Mutational analysis of a nanobody designed against ribonuclease VapC

The target is ribonuclease VapC from Verrucomicrobiota, with the sequence: MKYLLDVNVLVAWGWADHAEHDRVARWIGGVRRKGGTVLLTSAVPQLGFVRVSVQRTGGQVSPEAAGRVLAGMLRSLAGGHEFLPDDQEASQWPEWCQSAARTTDAHLIALAKAHGAELATLDQGIPGACVIP

The binder is a 115-residue nanobody, which starts as: QVQLQESGGGLVQAGGSLRLSCAVSGITVKSADVYWYRQAPGKQRELVAIINGFDVIIYADSAKGRFTISRDNTKNTVYLQMDNLKPEDTAVYYCNAAGRKSKYWGQGTQVTVSS

This is the structural model for those sequences.
Amino acid sequence: MKYLLDVNVLVAWGWADHAEHDRVARWIGGVRRKGGTVLLTSAVPQLGFVRVSVQRTGGQVSPEAAGRVLAGMLRSLAGGHEFLPDDQEASQWPEWCQSAARTTDAHLIALAKAHGAELATLDQGIPGACVIP
Amino acid sequence: QVQLQESGGGLVQAGGSLRLSCAVSGITVKSADVYWYRQAPGKQRELVAIINGFDVIIYADSAKGRFTISRDNTKNTVYLQMDNLKPEDTAVYYCNAAGRKSKYWGQGTQVTVSS
Repeated sequence: MKYLLDVNVLVAWGWADHAEHDRVARWIGGVRRKGGTVLLTSAVPQLGFVRVSVQRTGGQVSPEAAGRVLAGMLRSLAGGHEFLPDDQEASQWPEWCQSAARTTDAHLIALAKAHGAELATLDQGIPGACVIP
Repeated sequence: QVQLQESGGGLVQAGGSLRLSCAVSGITVKSADVYWYRQAPGKQRELVAIINGFDVIIYADSAKGRFTISRDNTKNTVYLQMDNLKPEDTAVYYCNAAGRKSKYWGQGTQVTVSS
């Protein structure tokens, strides 16, 4: 099973003071114990992690520091992580994508599906996504 | 039951050093994020340093080059080494440990830097 990790999953996982941290950390631990599971990241979720980490701390965490946290997160997955280069063009959009706020979600769903993966997310409003329980 | 105890504060002259300790019981510090904050009289609590569960260390600008955070997993303790102290470092220093299930605070330790 392959899961592309959404921005909100990365942010909740990377910061222990996030309200959803325990939920995401538990899910990550659970899927890592299963054989044959691969956790994917891609450029857009990684960049989103850095941006949100800077924003949520009012700049007290720099982009460089957030990048180091991200690197540590990915190293902790050892061989259970793969970086998925983003090969999806932004020329077509599903009918449910009607606002600027949904464009990243729609893009990541398409990227995940094109590579036989599910988008793992905390957002219940994304059609076809795997909402972490 | 999780408990945190800060210690190592006190009165020191400018240019001096102190080492603060955050002794933790009830959870392991190895996988926790541990934060040092400080609060000066009449000011908001501000971040000083983080050591997170992925072993990444982050300092606020006011602490860079002078303070060092570290973790001793055998003593289940996190330290804040503060060197070249200045009067503006005078504050109550707090540790906060965030594990997978909860956030925990210590009682604070007073640091006073005289000129």

The site comprises the target loop around A16 and D17, the helical residues W13 and G14 just before it, and a helical face running from A65 to S76. Both chains are numbered sequentially, without an antibody numbering scheme. Every structure and effect reported here rests on computational prediction rather than measurement.

In the starting design, the binder's CDR2 covers the helices: F54 lies against target W13, G14, G72, M73 and S76, V56 against R68 and V69, and I58 against A65, while the I57 backbone hydrogen-bonds to R68. At the target loop, D33 of CDR1 hydrogen-bonds to the A16 backbone, and K103 of CDR3 rests on D17. Each candidate is made from and compared with the best design so far, termed the reference.

The predicted consequence of F54L/A98Y is weakened binding. Leucine removes the aromatic ring from CDR2, and tyrosine adds bulk where binder A98 only grazes target A16 and D17. The candidate cannot be placed reliably on the target, and neither mutation can be blamed alone.

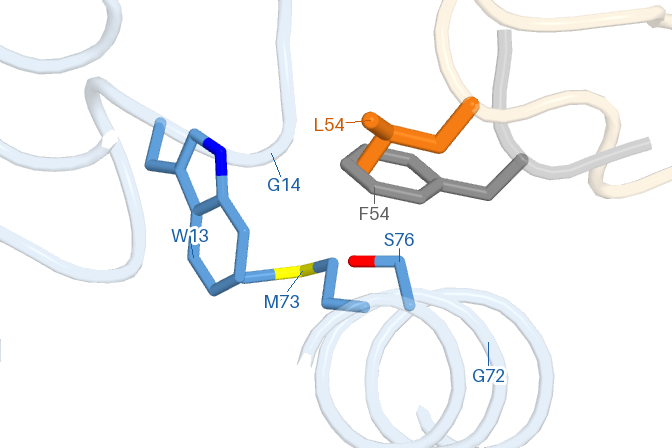
F54L beside target W13, G14, G72, M73 and S76, with the old side chain gray, the new one orange and target residues blue. The close-ups each come from a single predicted structure, whose polar contacts are dashed; the text counts only contacts that most of the models share.

With G53I applied, binding is predicted to be enhanced. Glycine at this CDR2 position has no consistent contact, whereas isoleucine reaches target A16, plausibly burying its methyl group under nonpolar surface. This candidate becomes the reference.

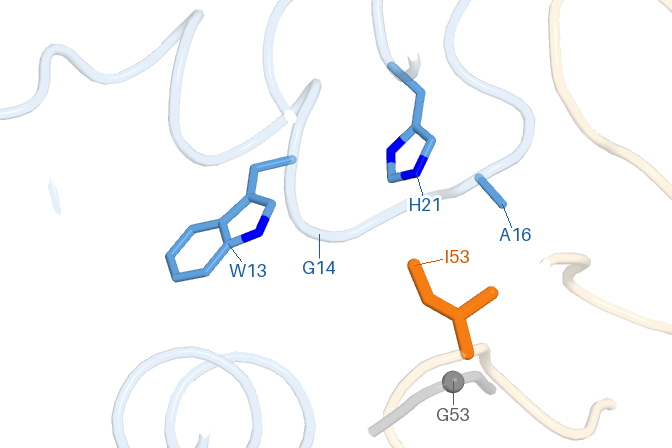
G53I with target W13, G14, A16 and H21.

F54Y weakens modelled affinity for the target. Its binding mode is uncertain, but the only addition is a hydroxyl, which suggests that the patch around target W13 and M73 lacks either room or a hydrogen-bond partner for it.

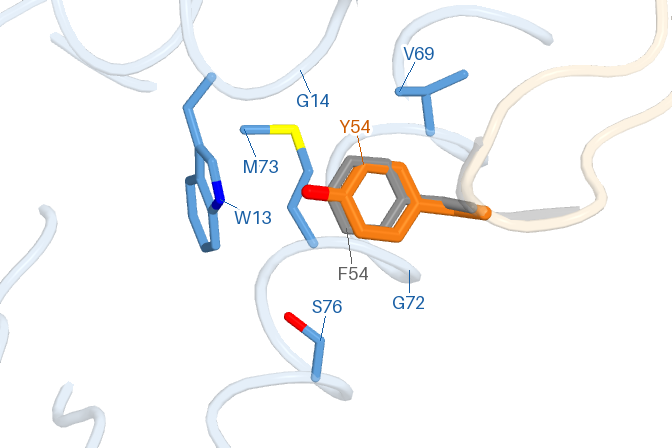
F54Y with target W13, G14, V69, G72, M73 and S76.

The computed effect of I58R on binding is strongly negative. In the reference, binder I58 sits against target V61 and A65. No dependable arrangement emerges for arginine, whose long, charged side chain probably suits these small nonpolar residues poorly.

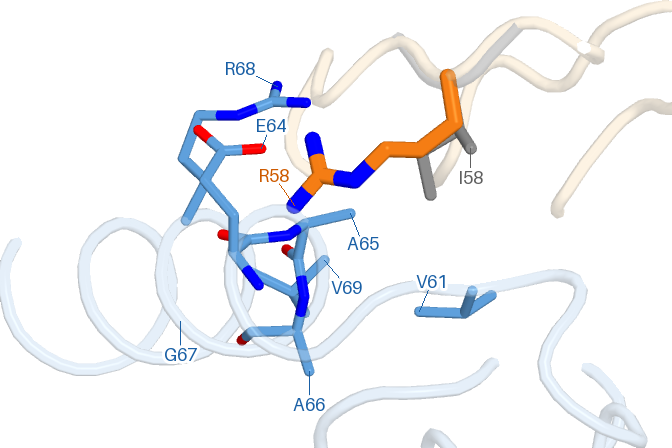
I58R laid onto the earlier design's pose, with target V61, A65, R68 and their neighbours.

Bearing D33N, the binder is expected to bind less strongly. Binder D33 touches target A16 and hydrogen-bonds to its backbone, but lies near the like charge of D17. Removing that charge pairing might seem helpful, and without a reliable model of the asparagine complex, the contacts leave the loss unexplained.

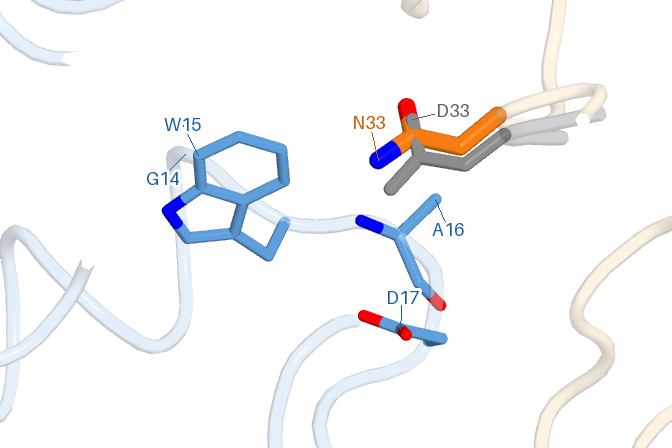
D33N with target G14, W15, A16 and D17.

I58L/R100K results in greatly weakened predicted binding. Leucine alters the branching of the side chain against target V61 and A65, and lysine replaces a CDR3 arginine that forms a salt bridge with target D22. Although both mutations are conservative, the complex is no longer well defined, and their contributions cannot be separated.

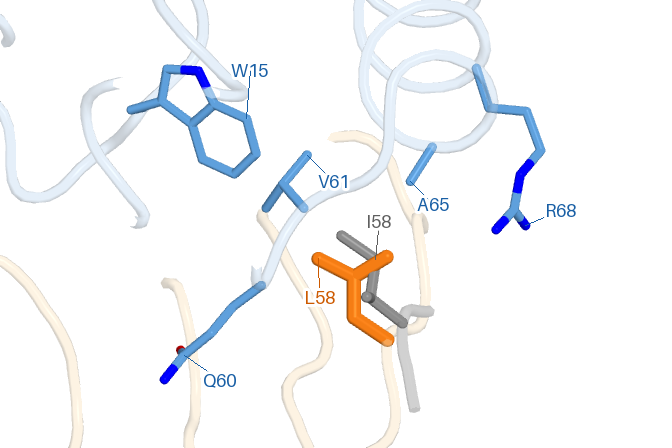
I58L with target W15, Q60, V61, A65 and R68.

With F54Y/I58L/G99D/R100K applied, modelled binding is sharply reduced. The candidate combines previously unfavorable changes with an aspartate at binder position 99, which skims target A16 and might thus bring negative charge near D17. Its placement is uncertain, and the G53I design remains the reference.

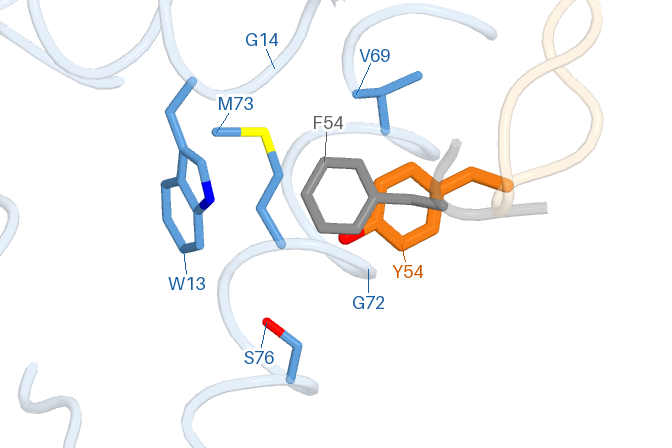
The F54Y mutation of this candidate, with target W13, G14, V69, G72, M73 and S76.

G99A greatly improves predicted affinity and is carried forward. The alanine itself only brushes target A16 and D17, but its surroundings change: binder K101 now meets target A19, and K103 forms a salt bridge with D17. Meanwhile, binder N52 loses its contacts with target G14 and V69, and I58 leaves V61. Since alanine restricts the backbone more than glycine does, the gain may come from settling CDR3 into a useful conformation.

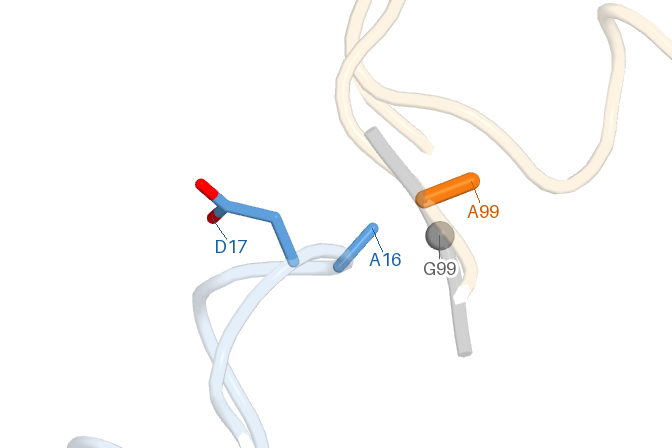
G99A with target A16 and D17.

The effect of A32Y/F54W on computed binding is strongly negative. Binder position 32 stays marginal to target A16. Tryptophan retains most of the phenylalanine's contacts, exchanges target G72 for V69 and hydrogen-bonds to the G14 backbone. In CDR3, A99 and R100 gain contacts with target A16, and R100 pairs with D22, but the A98 contact with D17, the K101 contact with A19 and the K103 salt bridge disappear. The added bulk of either mutation may shift the binder's seating.

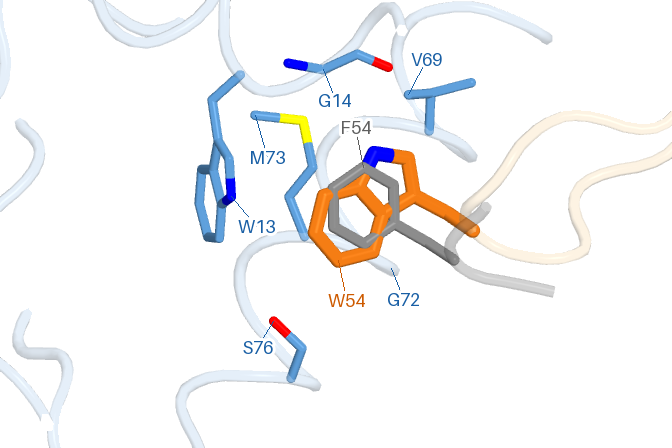
F54W with target W13, G14, V69, G72, M73 and S76.

Bearing A98G/K101G, the binder is predicted to bind more strongly, and it becomes the reference. Binder A98 and K101 give up their packing against target D17 and A19, respectively, while the backbones of G101 and R100 both hydrogen-bond to that of target A16. Binder K103 also settles against D17, and framework L47 gains a backbone hydrogen bond to target Q60. Together, the glycines may let CDR3 lie closer to the target loop.

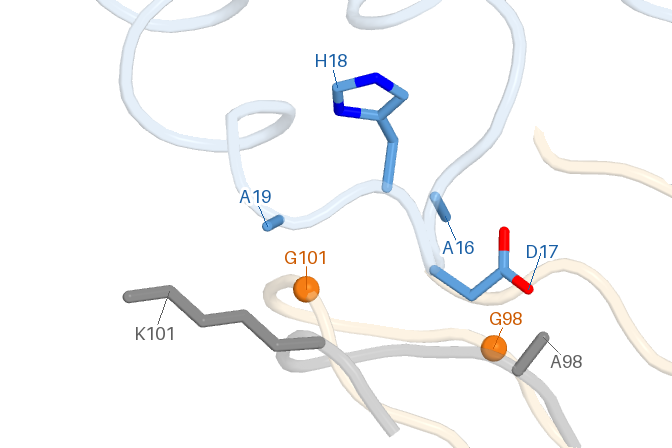
K101G and A98G with target A16, D17, H18 and A19.

The expected consequence of S102N is essentially preserved binding. Both serine and asparagine lie at the fringe of target A16 and D17, which may explain the tolerance. Binder R100 gains a contact with target D22 without evident benefit, and the reference is unchanged.

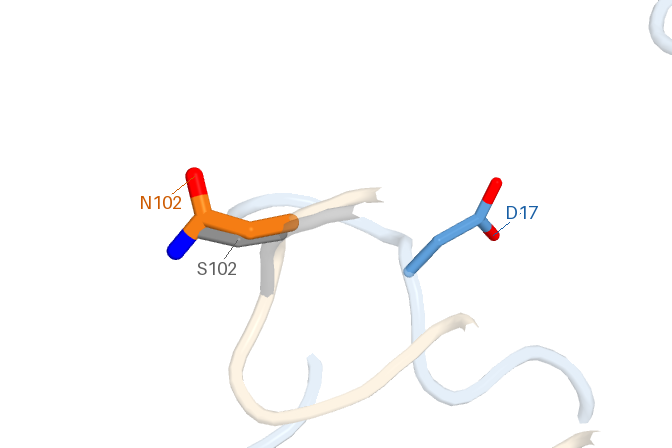
S102N with target D17.

With F54N applied, predicted binding is reduced. Of the target residues surrounding the phenylalanine, asparagine retains only G72, and neighbouring binder I53 loses target A16. A small polar side chain apparently cannot replace the ring's broad nonpolar surface.

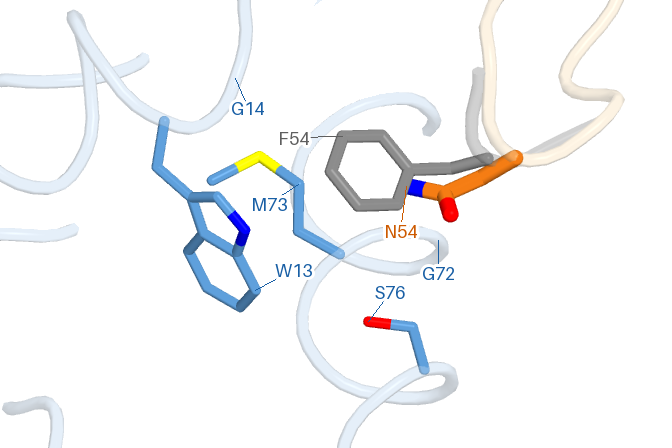
F54N with target W13, G14, G72, M73 and S76.

K103R leaves modelled affinity about as it is, so the reference stands. Arginine reproduces both the packing and the salt bridge that lysine makes with target D17, suggesting that either positive side chain serves here.

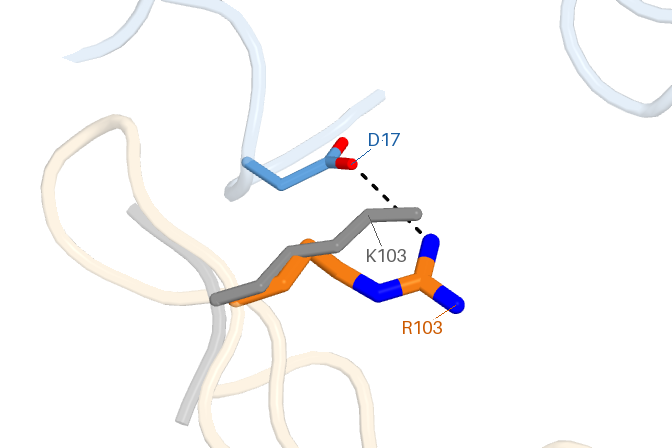
K103R with target D17.

The predicted effect of D33G is strongly negative. Glycine loses the hydrogen bond to the target A16 backbone and nearly all contact with that residue. Taken with D33N, this suggests that the aspartate's interactions outweigh any repulsion from target D17.

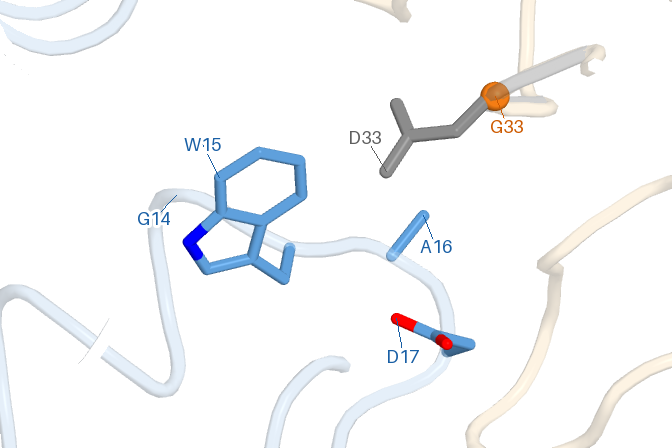
D33G with target G14, W15, A16 and D17.

Bearing N52T/R100S/S102N/K103R, the binder is expected to bind more strongly, and all four mutations are kept. Binder S100 preserves the backbone bond to target A16 and adds a hydrogen bond to D22, R103 maintains the D17 salt bridge, and T52 and N102 remain peripheral. Binder I58 regains target V61, while L47 loses its bond to Q60 and I53 its contact with A16. S102N and K103R are each about neutral alone, which points toward N52T, R100S or a combined effect, although none is isolated.

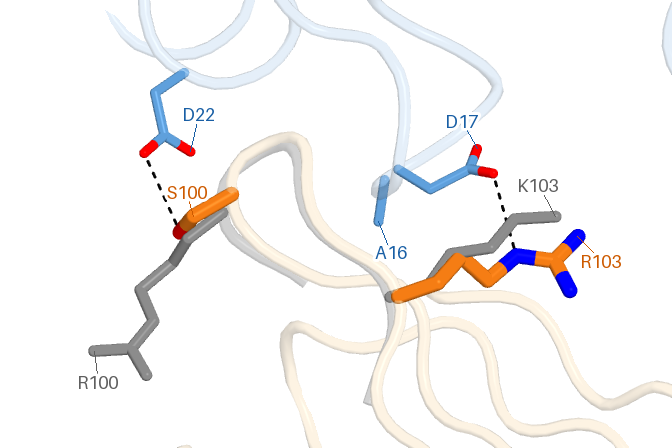
R100S and K103R with target A16, D17 and D22.

The computed consequence of Y35L/V56A is weakened binding. In CDR1, leucine loses the tyrosine's slight contact with target W15, and in CDR2, alanine keeps target V69 but no longer reaches R68. Binder I53 recovers target A16, apparently without compensating, and either mutation could be responsible.

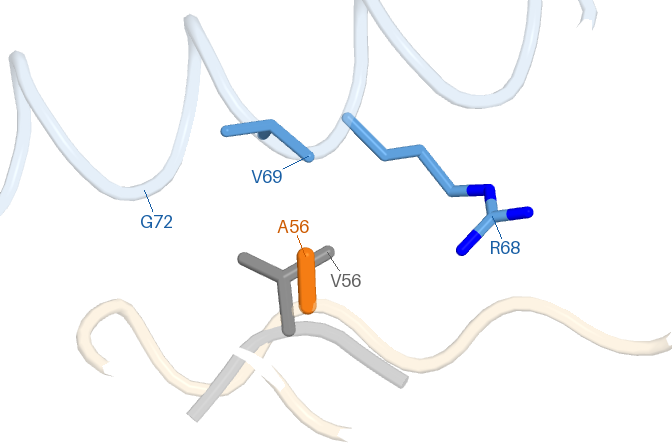
V56A with target R68, V69 and G72.

The best design overall carries N52T/G53I/A98G/G99A/R100S/K101G/S102N/K103R. It has a confidently modelled interface and is predicted to bind far better than the starting design. Its sequence is: QVQLQESGGGLVQAGGSLRLSCAVSGITVKSADVYWYRQAPGKQRELVAIITIFDVIIYADSAKGRFTISRDNTKNTVYLQMDNLKPEDTAVYYCNAGASGNRYWGQGTQVTVSS

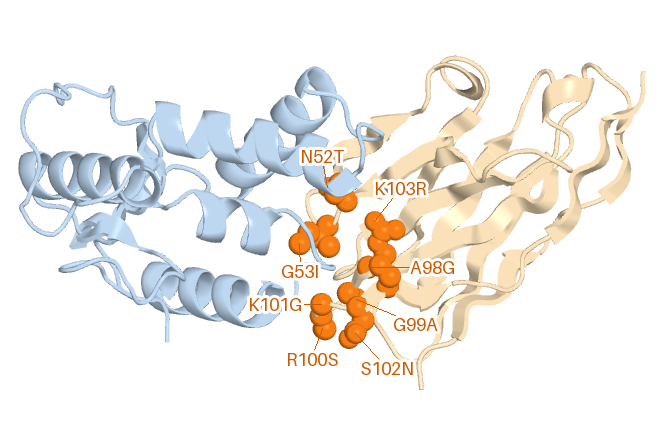
The whole final complex, with the target pale blue, the binder pale orange and side chains that differ from the start as orange spheres.

Against this target, the predictions favor a nonpolar CDR2 on the helices and polar contacts along the loop. Binder position 54 is best served by phenylalanine, spanning target W13, G14, G72, M73 and S76. Tyrosine and asparagine each do worse, as do the combinations containing leucine or tryptophan. The branched side chains of binder V56, against target R68 and V69, and I58, against V61 and A65, are worth retaining on either side of the I57 backbone bond to R68. Arginine at position 58 is particularly unfavorable.

At the target loop, the predictions favor aspartate over asparagine or glycine at binder position 33 for bonding to the A16 backbone, and accept lysine or arginine at 103 for pairing with D17. They also favor small residues from 98 to 101, with alanine at 99, the backbones of 100 and 101 bonded to target A16, and serine at 100 able to reach D22. Isoleucine at 53 helps when introduced, although its contact does not persist, and position 102 tolerates serine or asparagine. Tyrosine at 32 or 98 and aspartate at 99 appear only in unfavorable combinations and warrant caution.